Researcher: The target is a nucleotidyltransferase from Actinomycetes: MFQELLSLELPTADFVIAGSGPMLAHGIKPEIGDLDIVARGAAWKKAISLGEPVPAPLGYVEHVLFFSGNVEVLNGWFAYSVDELIEEADVFSGLNFSPLKRVLEWKTQLARKKDRADIEAIHRYLRTRT

The starting nanobody, numbered sequentially along its chain: QVQLQESGGGLVQPGGSLRLSCAASGSISRFPLLGWYRQPPGKQREWVATIMRLGKTFYADSVKGRFAISRDNAKNTVYLQMNDLKPEDTAVYYCNAADDSSQSWGQGTQVTVSS

The two are predicted to dock like this:
Amino acid sequence: MFQELLSLELPTADFVIAGSGPMLAHGIKPEIGDLDIVARGAAWKKAISLGEPVPAPLGYVEHVLFFSGNVEVLNGWFAYSVDELIEEADVFSGLNFSPLKRVLEWKTQLARKKDRADIEAIHRYLRTRT
Amino acid sequence: QVQLQESGGGLVQPGGSLRLSCAASGSISRFPLLGWYRQPPGKQREWVATIMRLGKTFYADSVKGRFAISRDNAKNTVYLQMNDLKPEDTAVYYCNAADDSSQSWGQGTQVTVSS
């Protein structure tokens, strides 16, 4: 799915990988179901030139699905500032990823049953890095 | 899937305050996102405020510092405290509850800010 993302040729300065993507980049999860790409400006314009934006089921955002949902590009992430998410991103292989602190924040606030294992895994990872 | 009913709207002078309530027919604690939206006359519905399950809040720039969203899980109620109201805040206000797959909307309550 990273190769699929790269094939879209989105300007990398204008997006950040959110959701569980940062966990994959840190090696906390061996695999994830999809990539969630939060895009602005030229990256969002490119995405909507390649696919049709529709309202996402969660939040006041639009999304475009690519590759049978393996890559999801959104024009927002809940009500976080996209500019701030990009500015604070960690860089792995030339791509912006939200910091694990942010991943913990939204997973904790959402408090979904499926997020419990992820929250525990991030905490374990951070303990072994001190 | 949950029924939502707004109340507390009305006519108020500029600079005034109103508190909107949204009563839910079931537990609001299971929804990761609760929010308020509004539809001004002749315009599309726009986002106002969101509160996440554990209390993180977000606001549209136009209301930041004047409006406060809150939730009471024990009463299954979401609130919107609106202070320093302006004529541009005139709208029908809608409560929303959302999860990964669906959203529920209330019927709306009218807020009119007029001198």

Modeller: Every structure and binding outcome here is computed, and none is measured.

Researcher: The first variant swaps binder arginine 53 to aspartate and phenylalanine 58 to methionine, both in CDR2. Arg53 hydrogen-bonds to the target's Gln109 and Leu110 backbone; Phe58 rests on its Ala79 and Tyr80. Is that affinity-enhancing, reducing or neutral?

Modeller: Affinity-reducing, by prediction, so the start remains the working design. No reliable pose emerges. Aspartate may sit poorly near backbone carbonyls, but either swap could be responsible.

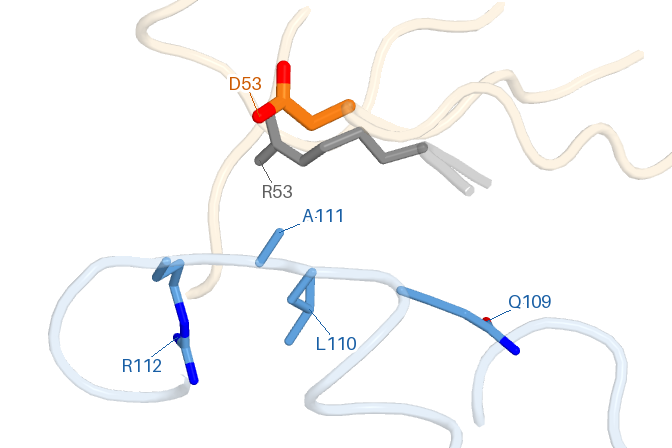
Arginine 53 to aspartate near target Gln109, Leu110, Ala111 and Arg112, with the old side chain gray, the new orange and the target blue. Only one of the repeated predictions is pictured each time, with dashes for its possible hydrogen bonds; only those that persist from model to model count as bonds in the text.

Researcher: In CDR3, take aspartate 100 to serine and serine 101 to threonine. Asp100 forms salt bridges with the target's Arg112 and Lys114; Ser101 grazes its Pro57. Is the effect positive, negative or null?

Modeller: Negative, as modelled, and the binder's placement becomes uncertain. Neutral serine cannot pair with those positive charges, a plausible cause.

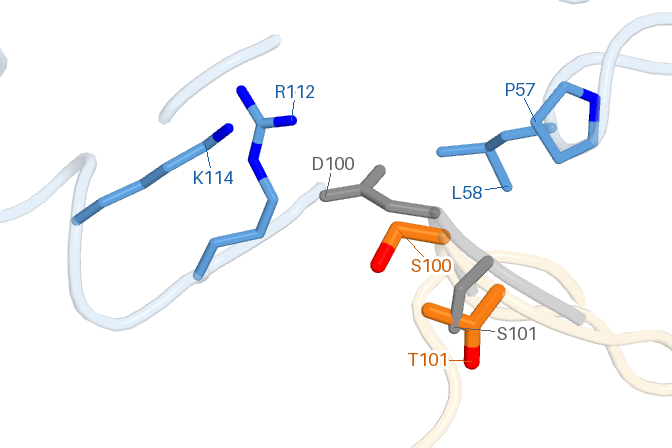
Aspartate 100 to serine and serine 101 to threonine, with target Pro57, Leu58, Arg112 and Lys114.

Researcher: CDR3's Ala98 and Ser102 just brush the target's Leu58 and Pro57, respectively. Would alanine 98 to glutamate with serine 102 to arginine tighten or loosen the grip?

Modeller: Loosen it, the prediction says, with no dependable pose. Long, charged side chains may be unwelcome beside that nonpolar patch.

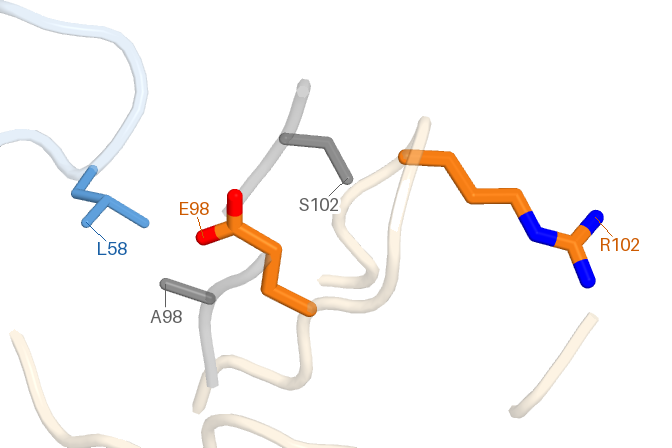
Alanine 98 to glutamate and serine 102 to arginine, with target Leu58.

Researcher: CDR2's Leu54 lies against the target's Thr108 and Gln109, its backbone bonding to Gln109. Asp99 skims target Pro57 and Leu58. How would leucine 54 to proline with aspartate 99 to glutamate change engagement?

Modeller: It weakens predicted engagement and leaves the pose unsettled. Proline lacks an amide hydrogen and restricts the backbone, which could disturb the loop's bonding to Gln109.

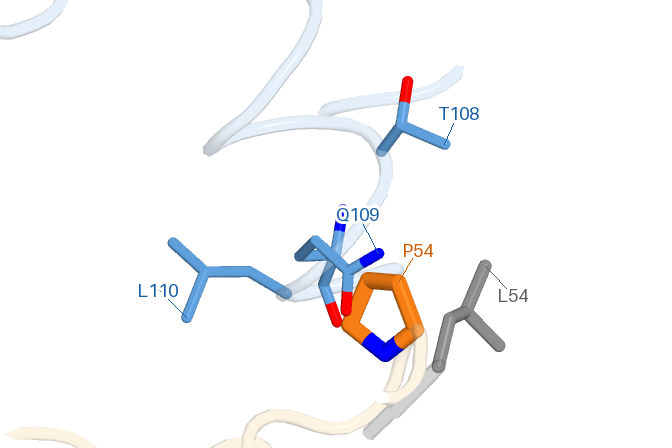
Leucine 54 to proline, laid onto the earlier design's pose, with target Thr108, Gln109 and Leu110.

Researcher: Will leucine 54 to histidine with phenylalanine 58 to proline engage more strongly? That replaces the packing on target Thr108 and Gln109, and on Ala79 and Tyr80.

Modeller: No, less strongly, as computed, and without a trustworthy pose. Histidine may pack less well than leucine, and proline may distort the strand around binder position 58.

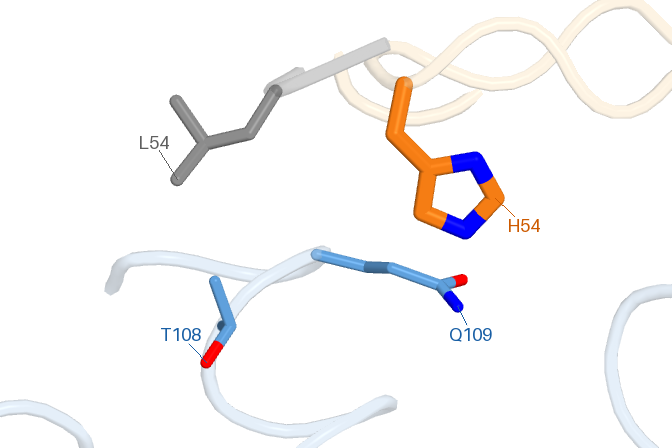
Leucine 54 to histidine, with target Thr108 and Gln109.

Researcher: CDR2's Gly55 bonds through its backbone to the target's Gln109, and Ala98 lightly meets target Leu58. Is glycine 55 to glutamate with alanine 98 to threonine likely to strengthen binding?

Modeller: No, it is predicted to weaken it, and no clear pose forms. The turn may need glycine's flexibility, or position 98 may have little room. Nothing so far is carried forward.

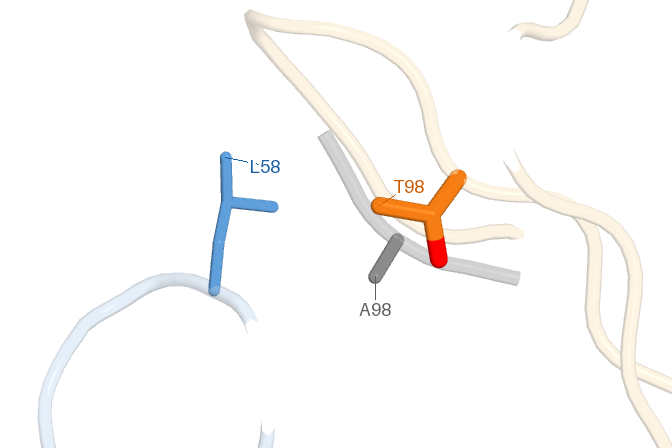
Alanine 98 to threonine, with target Leu58.

Researcher: Categorise phenylalanine 58 to lysine with serine 101 to tyrosine. The old residues cover target Ala79 and Tyr80 and graze target Pro57, respectively.

Modeller: Strongly affinity-enhancing in the prediction; this becomes the working design. Lys58 keeps the packing and adds hydrogen bonds to the target's Tyr60 and Tyr80 backbone, while Tyr101 still only grazes Pro57. Binder Met52 gains target Phe78, Ala79 and Tyr80, though binder Trp47 loses Ala79 and Lys56 loses its salt bridge to target Glu105. Lysine's greasy stem and hydrogen-bonding tip, a combination phenylalanine, methionine and proline lack, plausibly suit this spot, but the swaps are not separated.

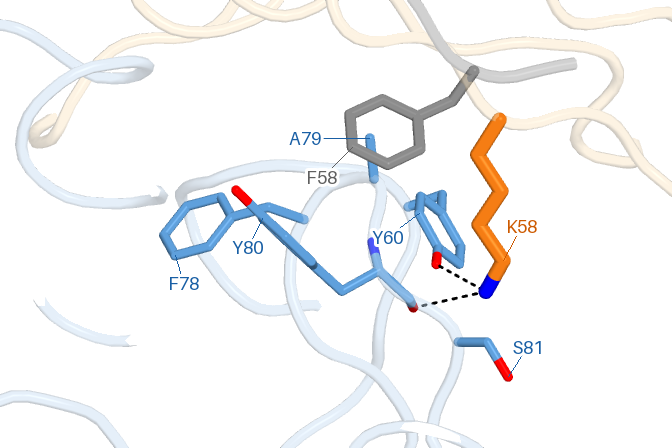
Phenylalanine 58 to lysine, with target Tyr60, Phe78, Ala79, Tyr80 and Ser81.

Researcher: CDR2's Met52 now spans the target's Phe78 to Tyr80, Gln109 and Leu110; Leu54 still meets Thr108 and Gln109. What is the effect of methionine 52 to asparagine with leucine 54 to lysine?

Modeller: Sharply negative for predicted affinity, with no credible pose. Asparagine is probably too short and polar to bridge those surfaces, and lysine adds charge where leucine packed.

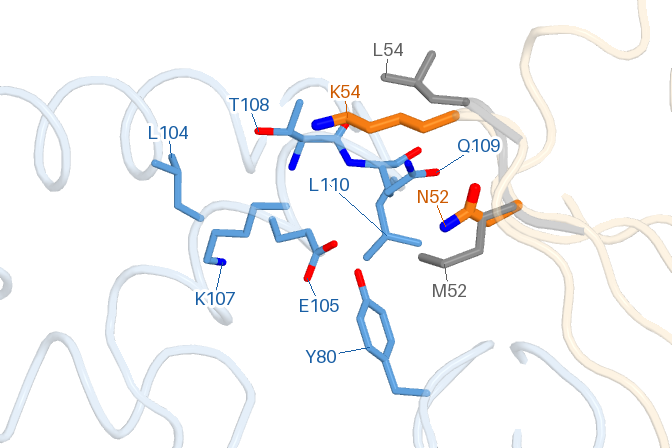
Methionine 52 to asparagine and leucine 54 to lysine, laid onto the earlier design's pose, with target Tyr80, Leu104, Glu105 and Lys107 to Leu110.

Researcher: Would arginine 53 to asparagine with threonine 57 to serine tighten or loosen the grip? Arg53 bonds to the target's Leu110 backbone and leans on Leu110 and Ala111; Thr57 hardly reaches target Ala79.

Modeller: Tighten it, as modelled, so both join the working design. Asn53 keeps the packing, and it and Leu54 now pair backbone to backbone with target Gln109. Ser57 stays marginal. A compact, neutral residue may seat the loop better, and avoids placing positive charge near target Arg112, though serine could contribute.

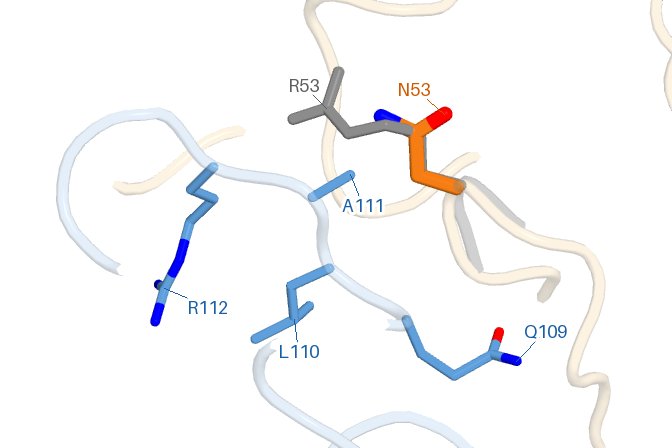
Arginine 53 to asparagine, with target Gln109, Leu110, Ala111 and Arg112.

Researcher: Gly55 and Lys56 both make backbone bonds to the target's Gln109, and Lys56 also lies along its Ala79 and Tyr80. How would glycine 55 to aspartate with lysine 56 to tyrosine change engagement?

Modeller: It greatly weakens computed engagement, and the pose becomes unreliable. As with glutamate, replacing glycine may strain the turn; the tyrosine ring could also crowd the contact.

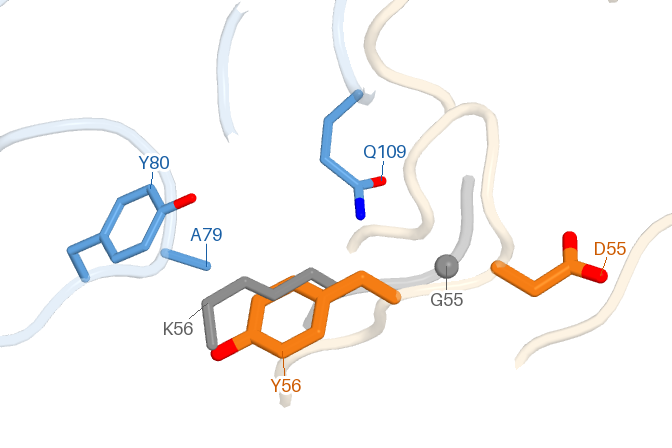
Glycine 55 to aspartate and lysine 56 to tyrosine, with target Ala79, Tyr80 and Gln109.

Researcher: CDR1's Pro32 sits against the target's Leu58 and Arg112, and Tyr101 skims its Pro57. Will proline 32 to arginine with tyrosine 101 to alanine engage more strongly?

Modeller: No, less strongly, by prediction. Arg32 touches target Leu110 and Arg112, and Ala101 still skims Pro57. Binder Asn53 loses its Gln109 bond and Ala111 contact, and binder Gln103 its bond to target Gly59. Losing proline's rigidity, or bringing two arginines together, may shift the loops.

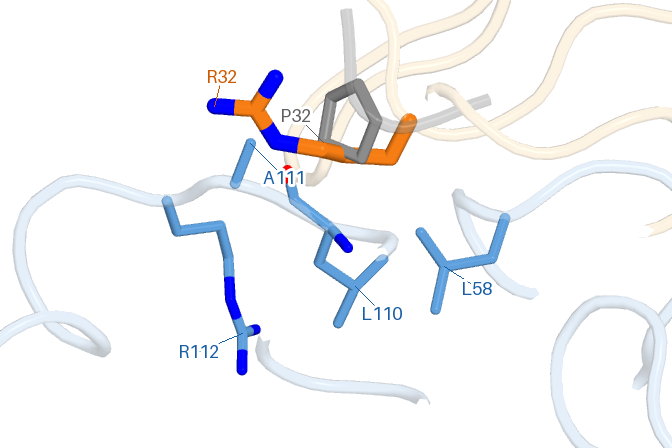
Proline 32 to arginine, with target Leu58, Leu110, Ala111 and Arg112.

Researcher: Met52's neighbours now include the target's Trp106, while Ser57 scarcely meets its Ala79. Is methionine 52 to tyrosine with serine 57 to phenylalanine likely to strengthen binding?

Modeller: No, the predicted binding is much weaker, with no convincing pose. A rigid ring may not fit where flexible methionine does, and phenylalanine adds further bulk.

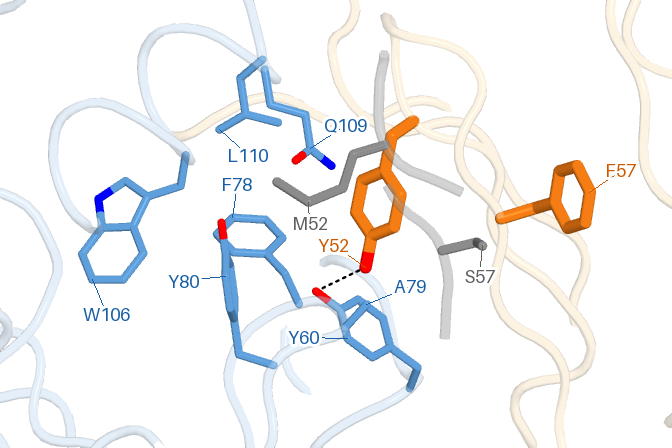
Methionine 52 to tyrosine and serine 57 to phenylalanine, with target Tyr60, Phe78 to Tyr80, Trp106, Gln109 and Leu110.

Researcher: Categorise leucine 33 to phenylalanine with asparagine 53 to aspartate. CDR1's Leu33 nestles against the target's Leu58 and Phe78; Asn53 contacts its Gln109 to Ala111.

Modeller: Heavily affinity-reducing in the model, with the placement in doubt. Both variants carrying Asp53 fare worse, suggesting negative charge is unwelcome there, but phenylalanine might also overfill leucine's space.

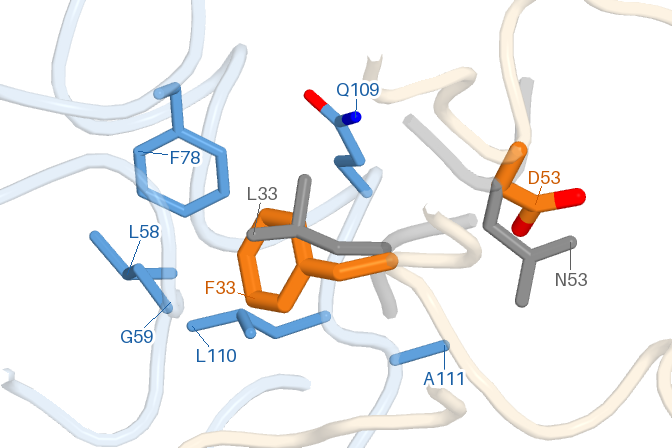
Leucine 33 to phenylalanine and asparagine 53 to aspartate, with target Leu58, Gly59, Phe78 and Gln109 to Ala111.

Researcher: What about proline 32 to methionine with asparagine 53 to threonine, replacing the residues on target Leu58 and Arg112 and on Gln109 to Ala111? Positive, negative or null?

Modeller: Strongly negative, as predicted. Met32 reaches target Phe78, Leu110 and Arg112. Thr53 keeps the packing and bonds to Leu110's backbone, but loses the Gln109 pairing. Binder Ala98 leaves target Leu58, and Gln103 loses target Gly59. Both proline replacements coincide with losing those Gln109 and Gly59 bonds, so proline may hold the loops in register.

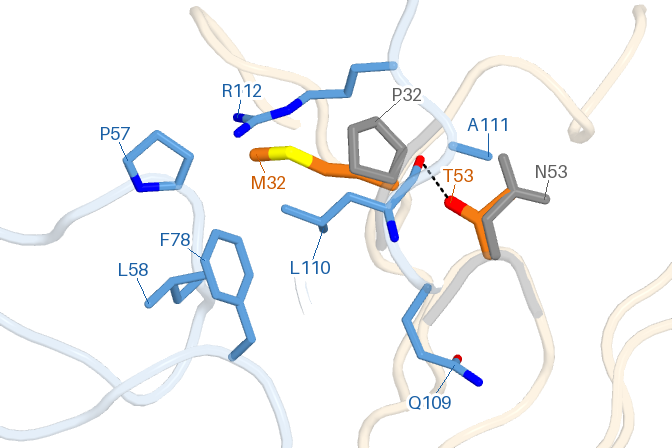
Proline 32 to methionine and asparagine 53 to threonine, with target Pro57, Leu58, Phe78 and Gln109 to Arg112.

Researcher: CDR1's Ile28 and Leu34 make no lasting target contact. Would isoleucine 28 to leucine with leucine 34 to alanine tighten or loosen the grip?

Modeller: Tighten it, according to the prediction, and both are kept. Neither new residue holds a target contact, though binder Gln103 now rests on target Pro57. The contacts don't really explain the gain.

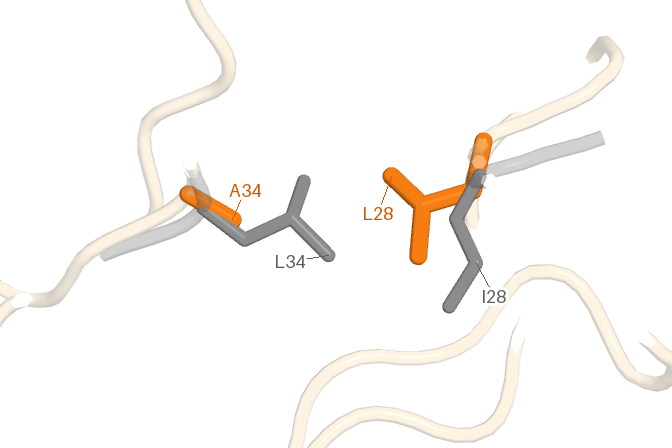
Isoleucine 28 to leucine and leucine 34 to alanine, with no target residue close enough to draw.

Researcher: Which design is best overall?

Modeller: That one, with a confidently modelled interface and far better predicted binding than the start: QVQLQESGGGLVQPGGSLRLSCAASGSLSRFPLAGWYRQPPGKQREWVATIMNLGKSKYADSVKGRFAISRDNAKNTVYLQMNDLKPEDTAVYYCNAADDYSQSWGQGTQVTVSS

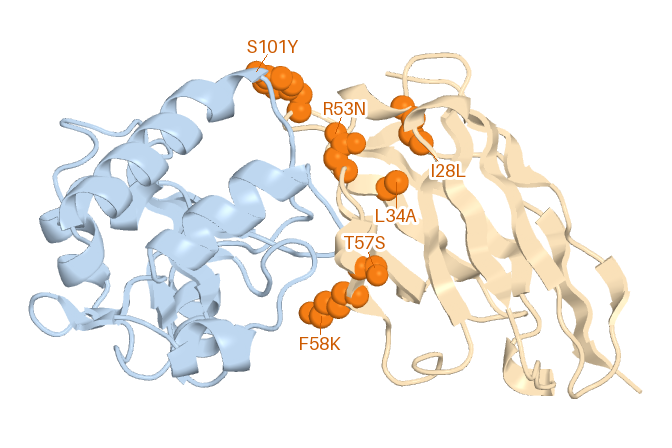
The whole final complex, target pale blue and binder pale orange, with side chains that differ from the start as orange spheres.

Researcher: What does this target want from a binder?

Modeller: All swaps come in pairs, so single preferences are inferences. The predictions favor a CDR2 that bonds through its backbone to the target's Gln109, with compact, neutral Asn53, nonpolar Leu54, flexible Gly55 and Lys56 alongside. They favor pliable, hydrophobic Met52 between the target's Phe78 to Tyr80 loop and its Trp106 to Leu110 helix, and Lys58 both packing and donating hydrogen bonds at target Tyr60 and Tyr80.

Elsewhere they favor rigid Pro32, Leu33 against target Leu58 and Phe78, small Ala98, acidic Asp100 facing target Arg112 and Lys114, and Gln103 bonding to the target's backbone around Pro57. They disfavor acids at binder positions 53 and 55, proline at 54 or 58, polar or aromatic replacements for Met52, and giving up Pro32 or the charge at 100.